An arginine, long and positively charged, stands out from a strand at the binding site of this target, a BppU N-terminal domain-containing protein from an Akkermansiaceae bacterium. The binder is a 77-residue minibinder that faces it with its second and fourth helices.

Target sequence: MPIIRKVTDIAAAGTFFPLQGSQYEYLPFNALIEFAIVNRDATGTNDLKATVYSGSDVLQEQANVDVKATATAVYPDDFLLQDVAAAGERIGVQLDSVASANAICLTVVRITPL

Starting binder sequence: SVQRNVNEIDALLDKVKSYKDADAVVDRIEELGMDDVEFLQRLLPVVQKKADAATDPTLKKKYNEIILVVKMYLEAQ

Here is the predicted structure of the unmutated complex.
């Protein structure tokens, strides 16, 4: 079962795509896709927005990312977004910072072949 | 070798202070062998020993979170 784990340091007012260039950005098989997205800004004042998509499905659009100052995401509790996607479909996360300082985001994706 | 890789992570664990340091350890574990079952299995008791010995609860939490990452990779095999 492939797992993508990416820590992204997002410049103030920046936009980032943590899954871009990943081996599994385009699915090689039908899969259950499970996403965990965690804002690691311990101050809790940084507004980080996430848009999550799986093929043509928008699972979340410009939603606040919950703060958790941790090194990992705990399965299943932190994997709140999921979709079944077909081979050839693109999966993605767009992170937008609205903060005046850098934001740190943990993205973890579990890819279970079907 | 697997033992050399385990020894490298062991040394990095001794330098952990912040979550940025913990992330760097995880990144290195992934590079050395996130699909290497023997490496990951031999690494678990090393990280557990660091977590057990840590008296600072914030540091202990970071080691425990690294343990959870190693277990996640083992489950994925």

Every structure and outcome here comes from a computer model, with nothing measured experimentally. Each variant makes replacements in the binder and is compared with the working design, the best so far.

## Positions 30, 73 and 75

What happens with asparagine in place of Glu30, glutamine in place of Tyr73 and arginine in place of Glu75? Glu30 grazes target Arg5, Tyr73 rests on target Ile3, and Glu75 has no steady partner.

The variant is predicted to bind far worse, and cannot be placed reliably on the target. Lost cover for Ile3 or a more positive charge could be responsible.

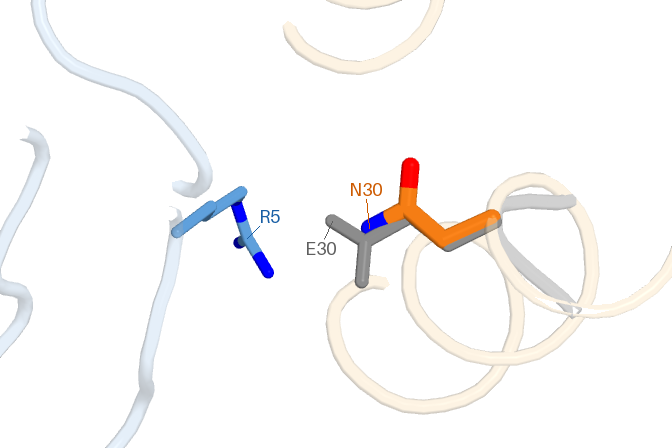
Asparagine in place of Glu30, overlaid on the earlier pose near target Arg5, with the old side chain gray, the new one orange and target residues blue. The close-ups each come from a single predicted structure, whose polar contacts are dashed; the text counts only contacts that most of the models share.

## Position 19

How does aspartate fare in place of Tyr19, which lies along the target's Ala69–Ala71 loop and hydrogen-bonds to its Ala69 backbone?

Predicted binding is about the same, so tyrosine stays. Aspartate only brushes target Arg40, but attraction to that positive charge may offset the lost loop contacts.

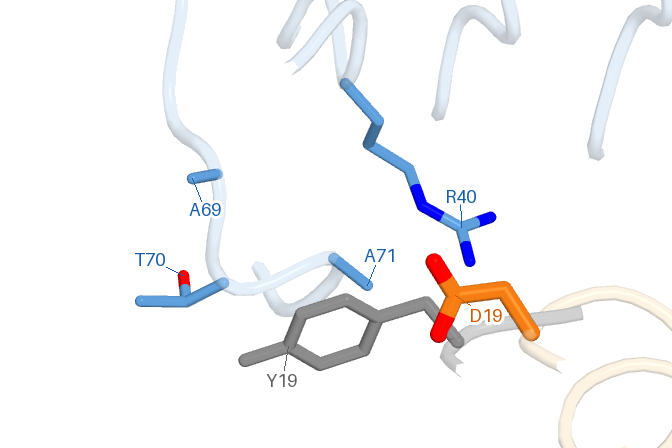
Aspartate in place of Tyr19, with target Arg40 and Ala69–Ala71.

## Positions 19, 30 and 72

What about valine in place of Tyr19, aspartate in place of Glu30 and aspartate in place of Met72? Tyr19 lines the loop, Glu30 skims target Arg5, and Met72 touches target Ile3 and Val108.

A weaker binder is expected, with no dependable pose. A charge beside those nonpolar residues may be costly, though no replacement is isolated.

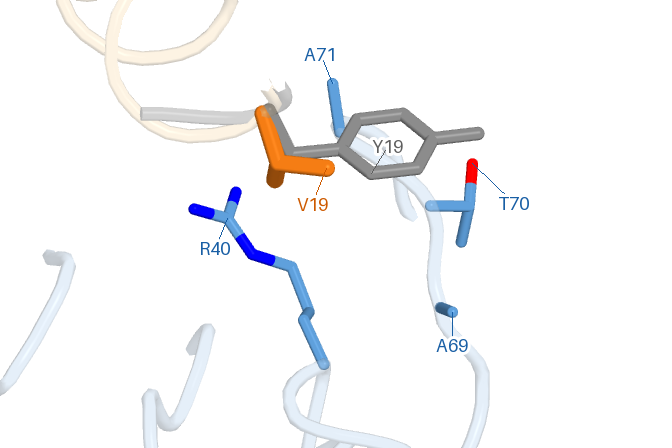
Valine in place of Tyr19, with target Arg40 and Ala69–Ala71.

## Valine at 65

Glu65, on the fourth helix, touches target Thr70 and hydrogen-bonds to the target's Ala71 backbone. What does valine in place of Glu65 do?

It is predicted to bind much worse, and its placement is uncertain. Valine's side chain cannot hydrogen-bond, which probably leaves the loop unanchored.

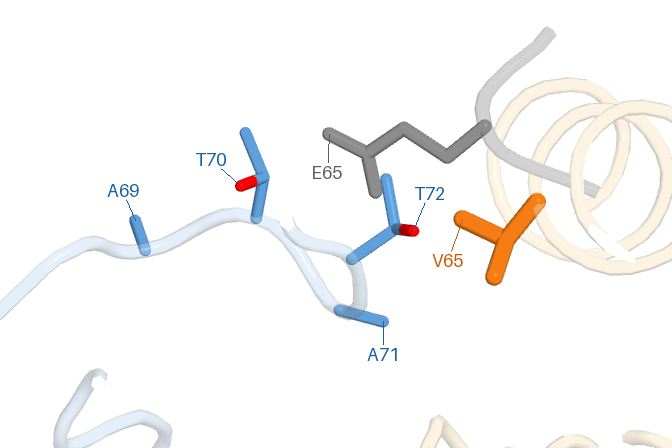
Valine in place of Glu65, with target Ala69–Thr72.

## Aspartate at 65

And aspartate in place of Glu65, facing the same target Thr70 and Ala71?

This variant is expected to be a stronger binder and becomes the working design. Asp65 keeps the backbone bond and sits against Ala71. The shorter side chain may hold its carboxylate in position with less loss of freedom.

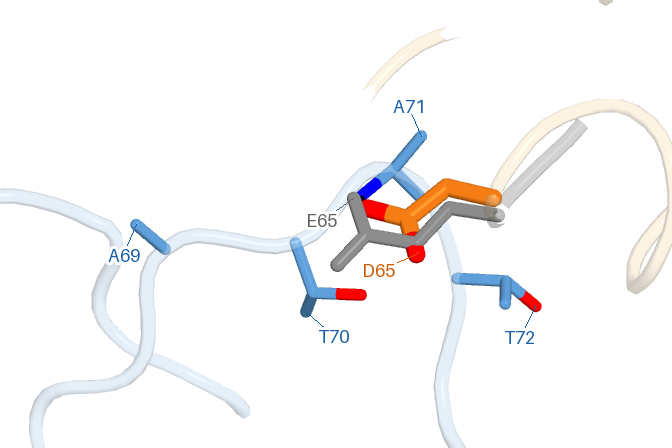
Aspartate in place of Glu65, with target Ala69–Thr72.

## Isoleucine at 26

Val26, on the second helix, leans on target Arg5. What follows from isoleucine in place of Val26?

The design is predicted to bind far better, and Ile26 is carried forward. The partner is still Arg5, so the contacts alone do not explain the gain. The extra carbon may fit more snugly along the arginine's nonpolar stem.

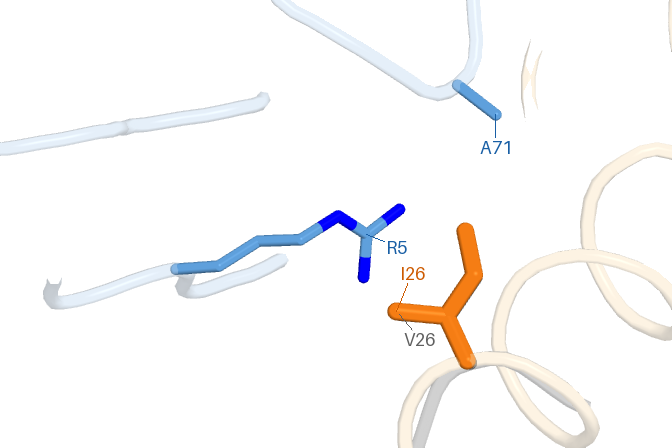
Isoleucine in place of Val26, with target Arg5 and Ala71.

## Position 61

What is the effect of alanine in place of Lys61, which hydrogen-bonds to the backbone of target Ala69?

A much weaker binder is expected, with no trustworthy pose. Alanine removes both the amine and the long chain that reaches the loop, and either could matter.

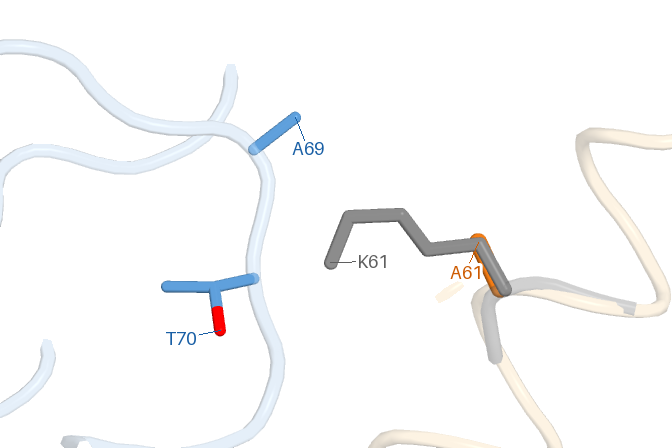
Alanine in place of Lys61, overlaid on the earlier pose beside target Ala69 and Thr70.

## Phenylalanine at 19

Tyr19 now touches target Arg40 as well as the loop, and still bonds to target Ala69. What changes with phenylalanine in place of Tyr19?

Predicted binding hardly moves, and tyrosine remains. The ring keeps its neighbors, but the hydroxyl's bond is gone, as is Lys61's. Neither seems essential, so Lys61 probably contributes more than that bond.

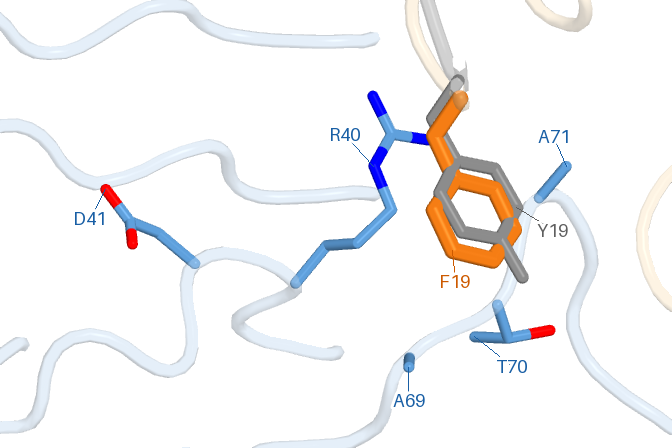
Phenylalanine in place of Tyr19, with target Arg40, Asp41 and Ala69–Ala71.

## Positions 65, 73 and 76

What comes of histidine in place of Asp65, lysine in place of Tyr73 and serine in place of Ala76? Asp65 bonds to target Ala71, Tyr73 covers target Ile3, and Ala76 touches target Met1 and Ile3, pairing backbones with Met1.

The combination is predicted to bind far worse and finds no convincing position. Losing the carboxylate or crowding Ile3 with polar groups could each be the cause.

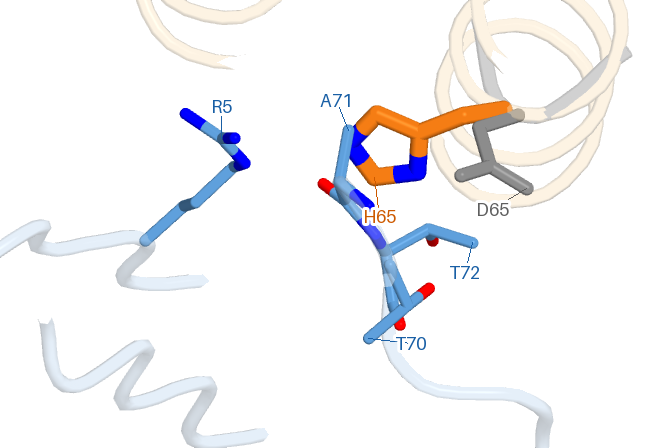
Histidine in place of Asp65, overlaid on the earlier pose with target Arg5 and Thr70–Thr72.

## Position 23

Asp23 forms salt bridges with target Arg5 and Arg40 and touches target Val7. How does glutamate do in place of Asp23?

It is expected to be a weaker binder. The salt bridges survive, but the Val7 contact goes, and Tyr19 leaves target Ala69 and Thr70 and meets target Ile104. The longer side chain seems to shift the binder.

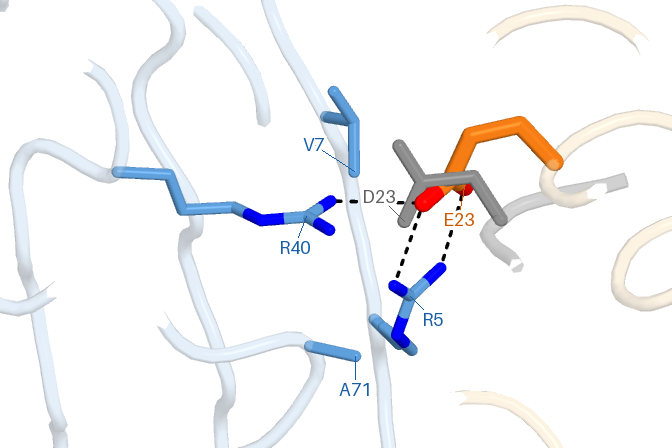
Glutamate in place of Asp23, with target Arg5, Val7, Arg40 and Ala71.

## Position 27

What about asparagine in place of Asp27, which also makes a salt bridge with target Arg5?

No real change in binding is predicted, and aspartate is retained. Asn27 hardly reaches Arg5, suggesting that this bridge adds little while Asp23 pairs with the same arginine.

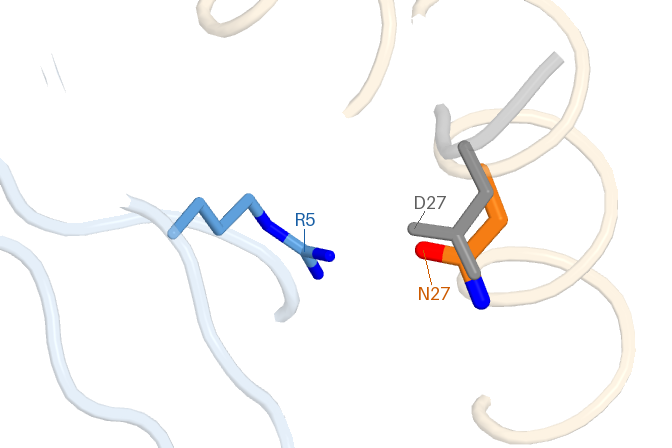
Asparagine in place of Asp27, with target Arg5.

## Positions 68, 69 and 72

What results from isoleucine in place of Leu68, threonine in place of Val69 and glutamine in place of Met72? The first two rest on target Thr72, and the methionine on target Ile3 and Val108.

This variant is predicted to bind better, and all three replacements enter the working design. Ile68 still touches target Thr72, Thr69 hydrogen-bonds to it, and Gln72 bonds to the backbone of target Ala73 and Tyr75. Asp65 also gains a bond to target Thr70. Satisfying the loop's polar groups plausibly helps, but the credit cannot be divided.

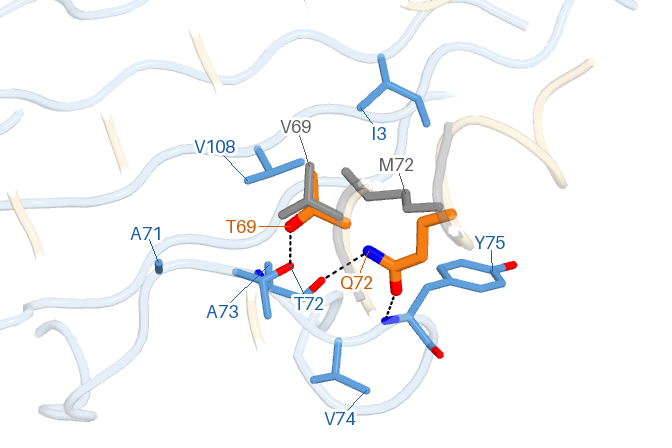
Glutamine in place of Met72 and threonine in place of Val69, with target Ile3, Ala71–Tyr75 and Val108.

## Lysine at 19

How does lysine fare in place of Tyr19, whose ring lies against target Arg40 and Ala69–Ala71?

A far weaker binder is expected, and the model cannot settle on a pose. Since aspartate and phenylalanine are tolerated here, repulsion from Arg40 is a likely reason.

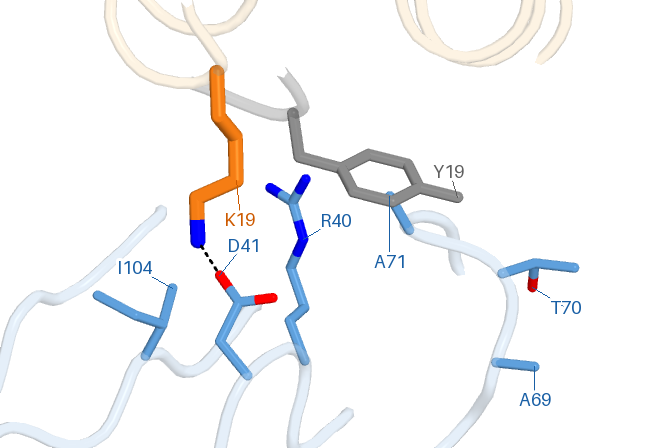
Lysine in place of Tyr19, with target Arg40, Asp41, Ala69–Ala71 and Ile104.

## Asparagine at 65

Asp65 bonds to target Thr70 and the Ala71 backbone. What does asparagine in place of Asp65 do?

It is predicted to bind much worse. Asn65 bonds to the Thr70 backbone instead, and Tyr19 loses target Arg40 and Ala69, although Glu75 gains a salt bridge with target Arg110. With size nearly unchanged, the carboxylate itself appears to matter.

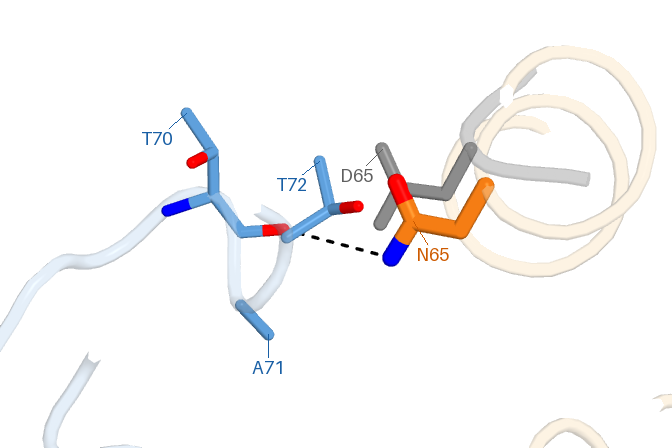
Asparagine in place of Asp65, with target Thr70–Thr72.

## Positions 23, 26 and 65

What happens with glutamine in place of Asp23, glutamine in place of Ile26 and proline in place of Asp65? The originals respectively bridge the target's Arg5 and Arg40, lean on its Arg5 and bond to its loop.

Much weaker binding is predicted, without a reliable pose. Both carboxylates and a nonpolar contact vanish together, and proline may distort the helix.

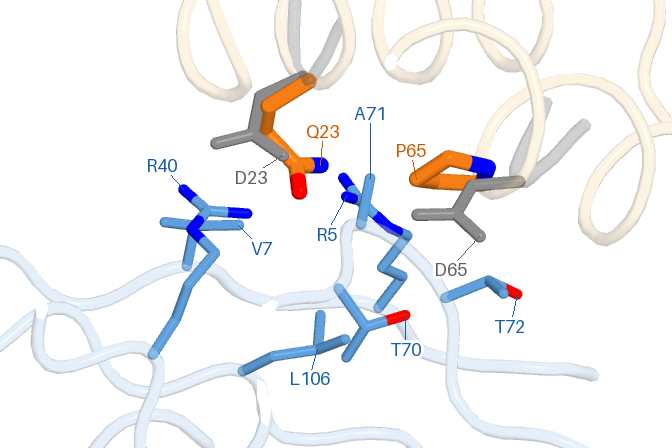
Proline in place of Asp65 and glutamine in place of Asp23, overlaid on the earlier pose with target Arg5, Arg40 and Thr70–Thr72.

## Leucine at 26

What about leucine in place of Ile26, which lies against target Arg5?

The variant is expected to bind about equally well, so isoleucine stays. Leu26 still touches Arg5, whose salt bridge with Asp23 gives way to one with Glu30. Side-chain size may count for more here than branching.

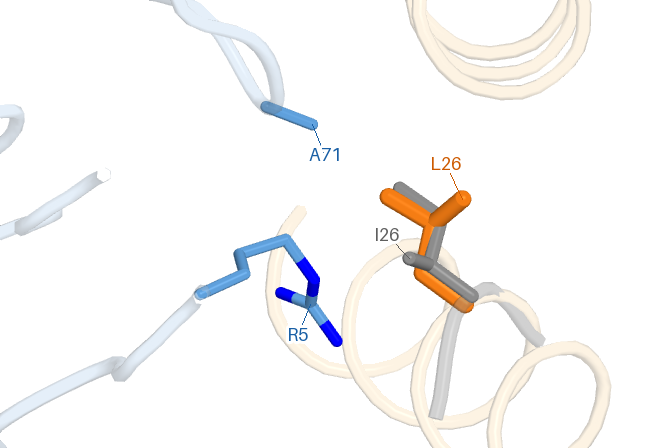
Leucine in place of Ile26, with target Arg5 and Ala71.

## What this target wants

The best design carries Ile26, Asp65, Ile68, Thr69 and Gln72. It is predicted to bind far better than the starting design, with a confidently modelled interface.

Final binder sequence: SVQRNVNEIDALLDKVKSYKDADAVIDRIEELGMDDVEFLQRLLPVVQKKADAATDPTLKKKYNDIIITVKQYLEAQ

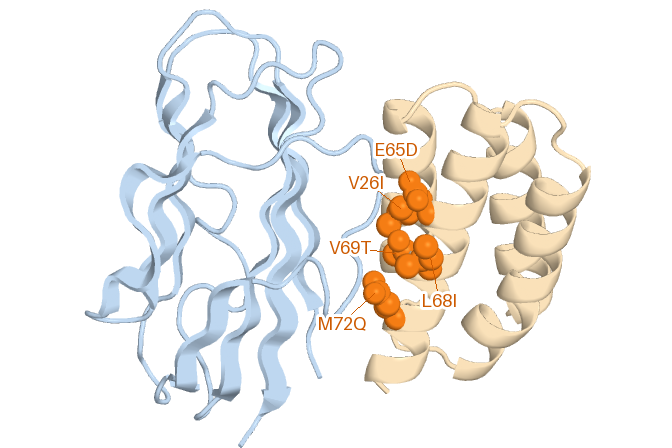
The final complex, with the target pale blue, the binder pale orange and side chains that differ from the start as orange spheres.

On the binder's second helix, the predictions favor aspartate at 23, between the target's Arg5 and Arg40, and isoleucine or leucine at 26, against Arg5. The charge at 27 seems dispensable, and position 19 accepts tyrosine, phenylalanine or aspartate.

On the fourth helix, they favor lysine at 61 and a short carboxylate at 65 to hold the target's Ala69–Thr72 loop. Ile68, Thr69 and Gln72 are favored as a group, extending hydrogen bonds along that loop. Tyr73 and Ala76 cover the target's first residues, though neither is tested alone.

The predictions argue against lysine at 19, the longer glutamate at 23, alanine at 61 and an uncharged side chain at 65.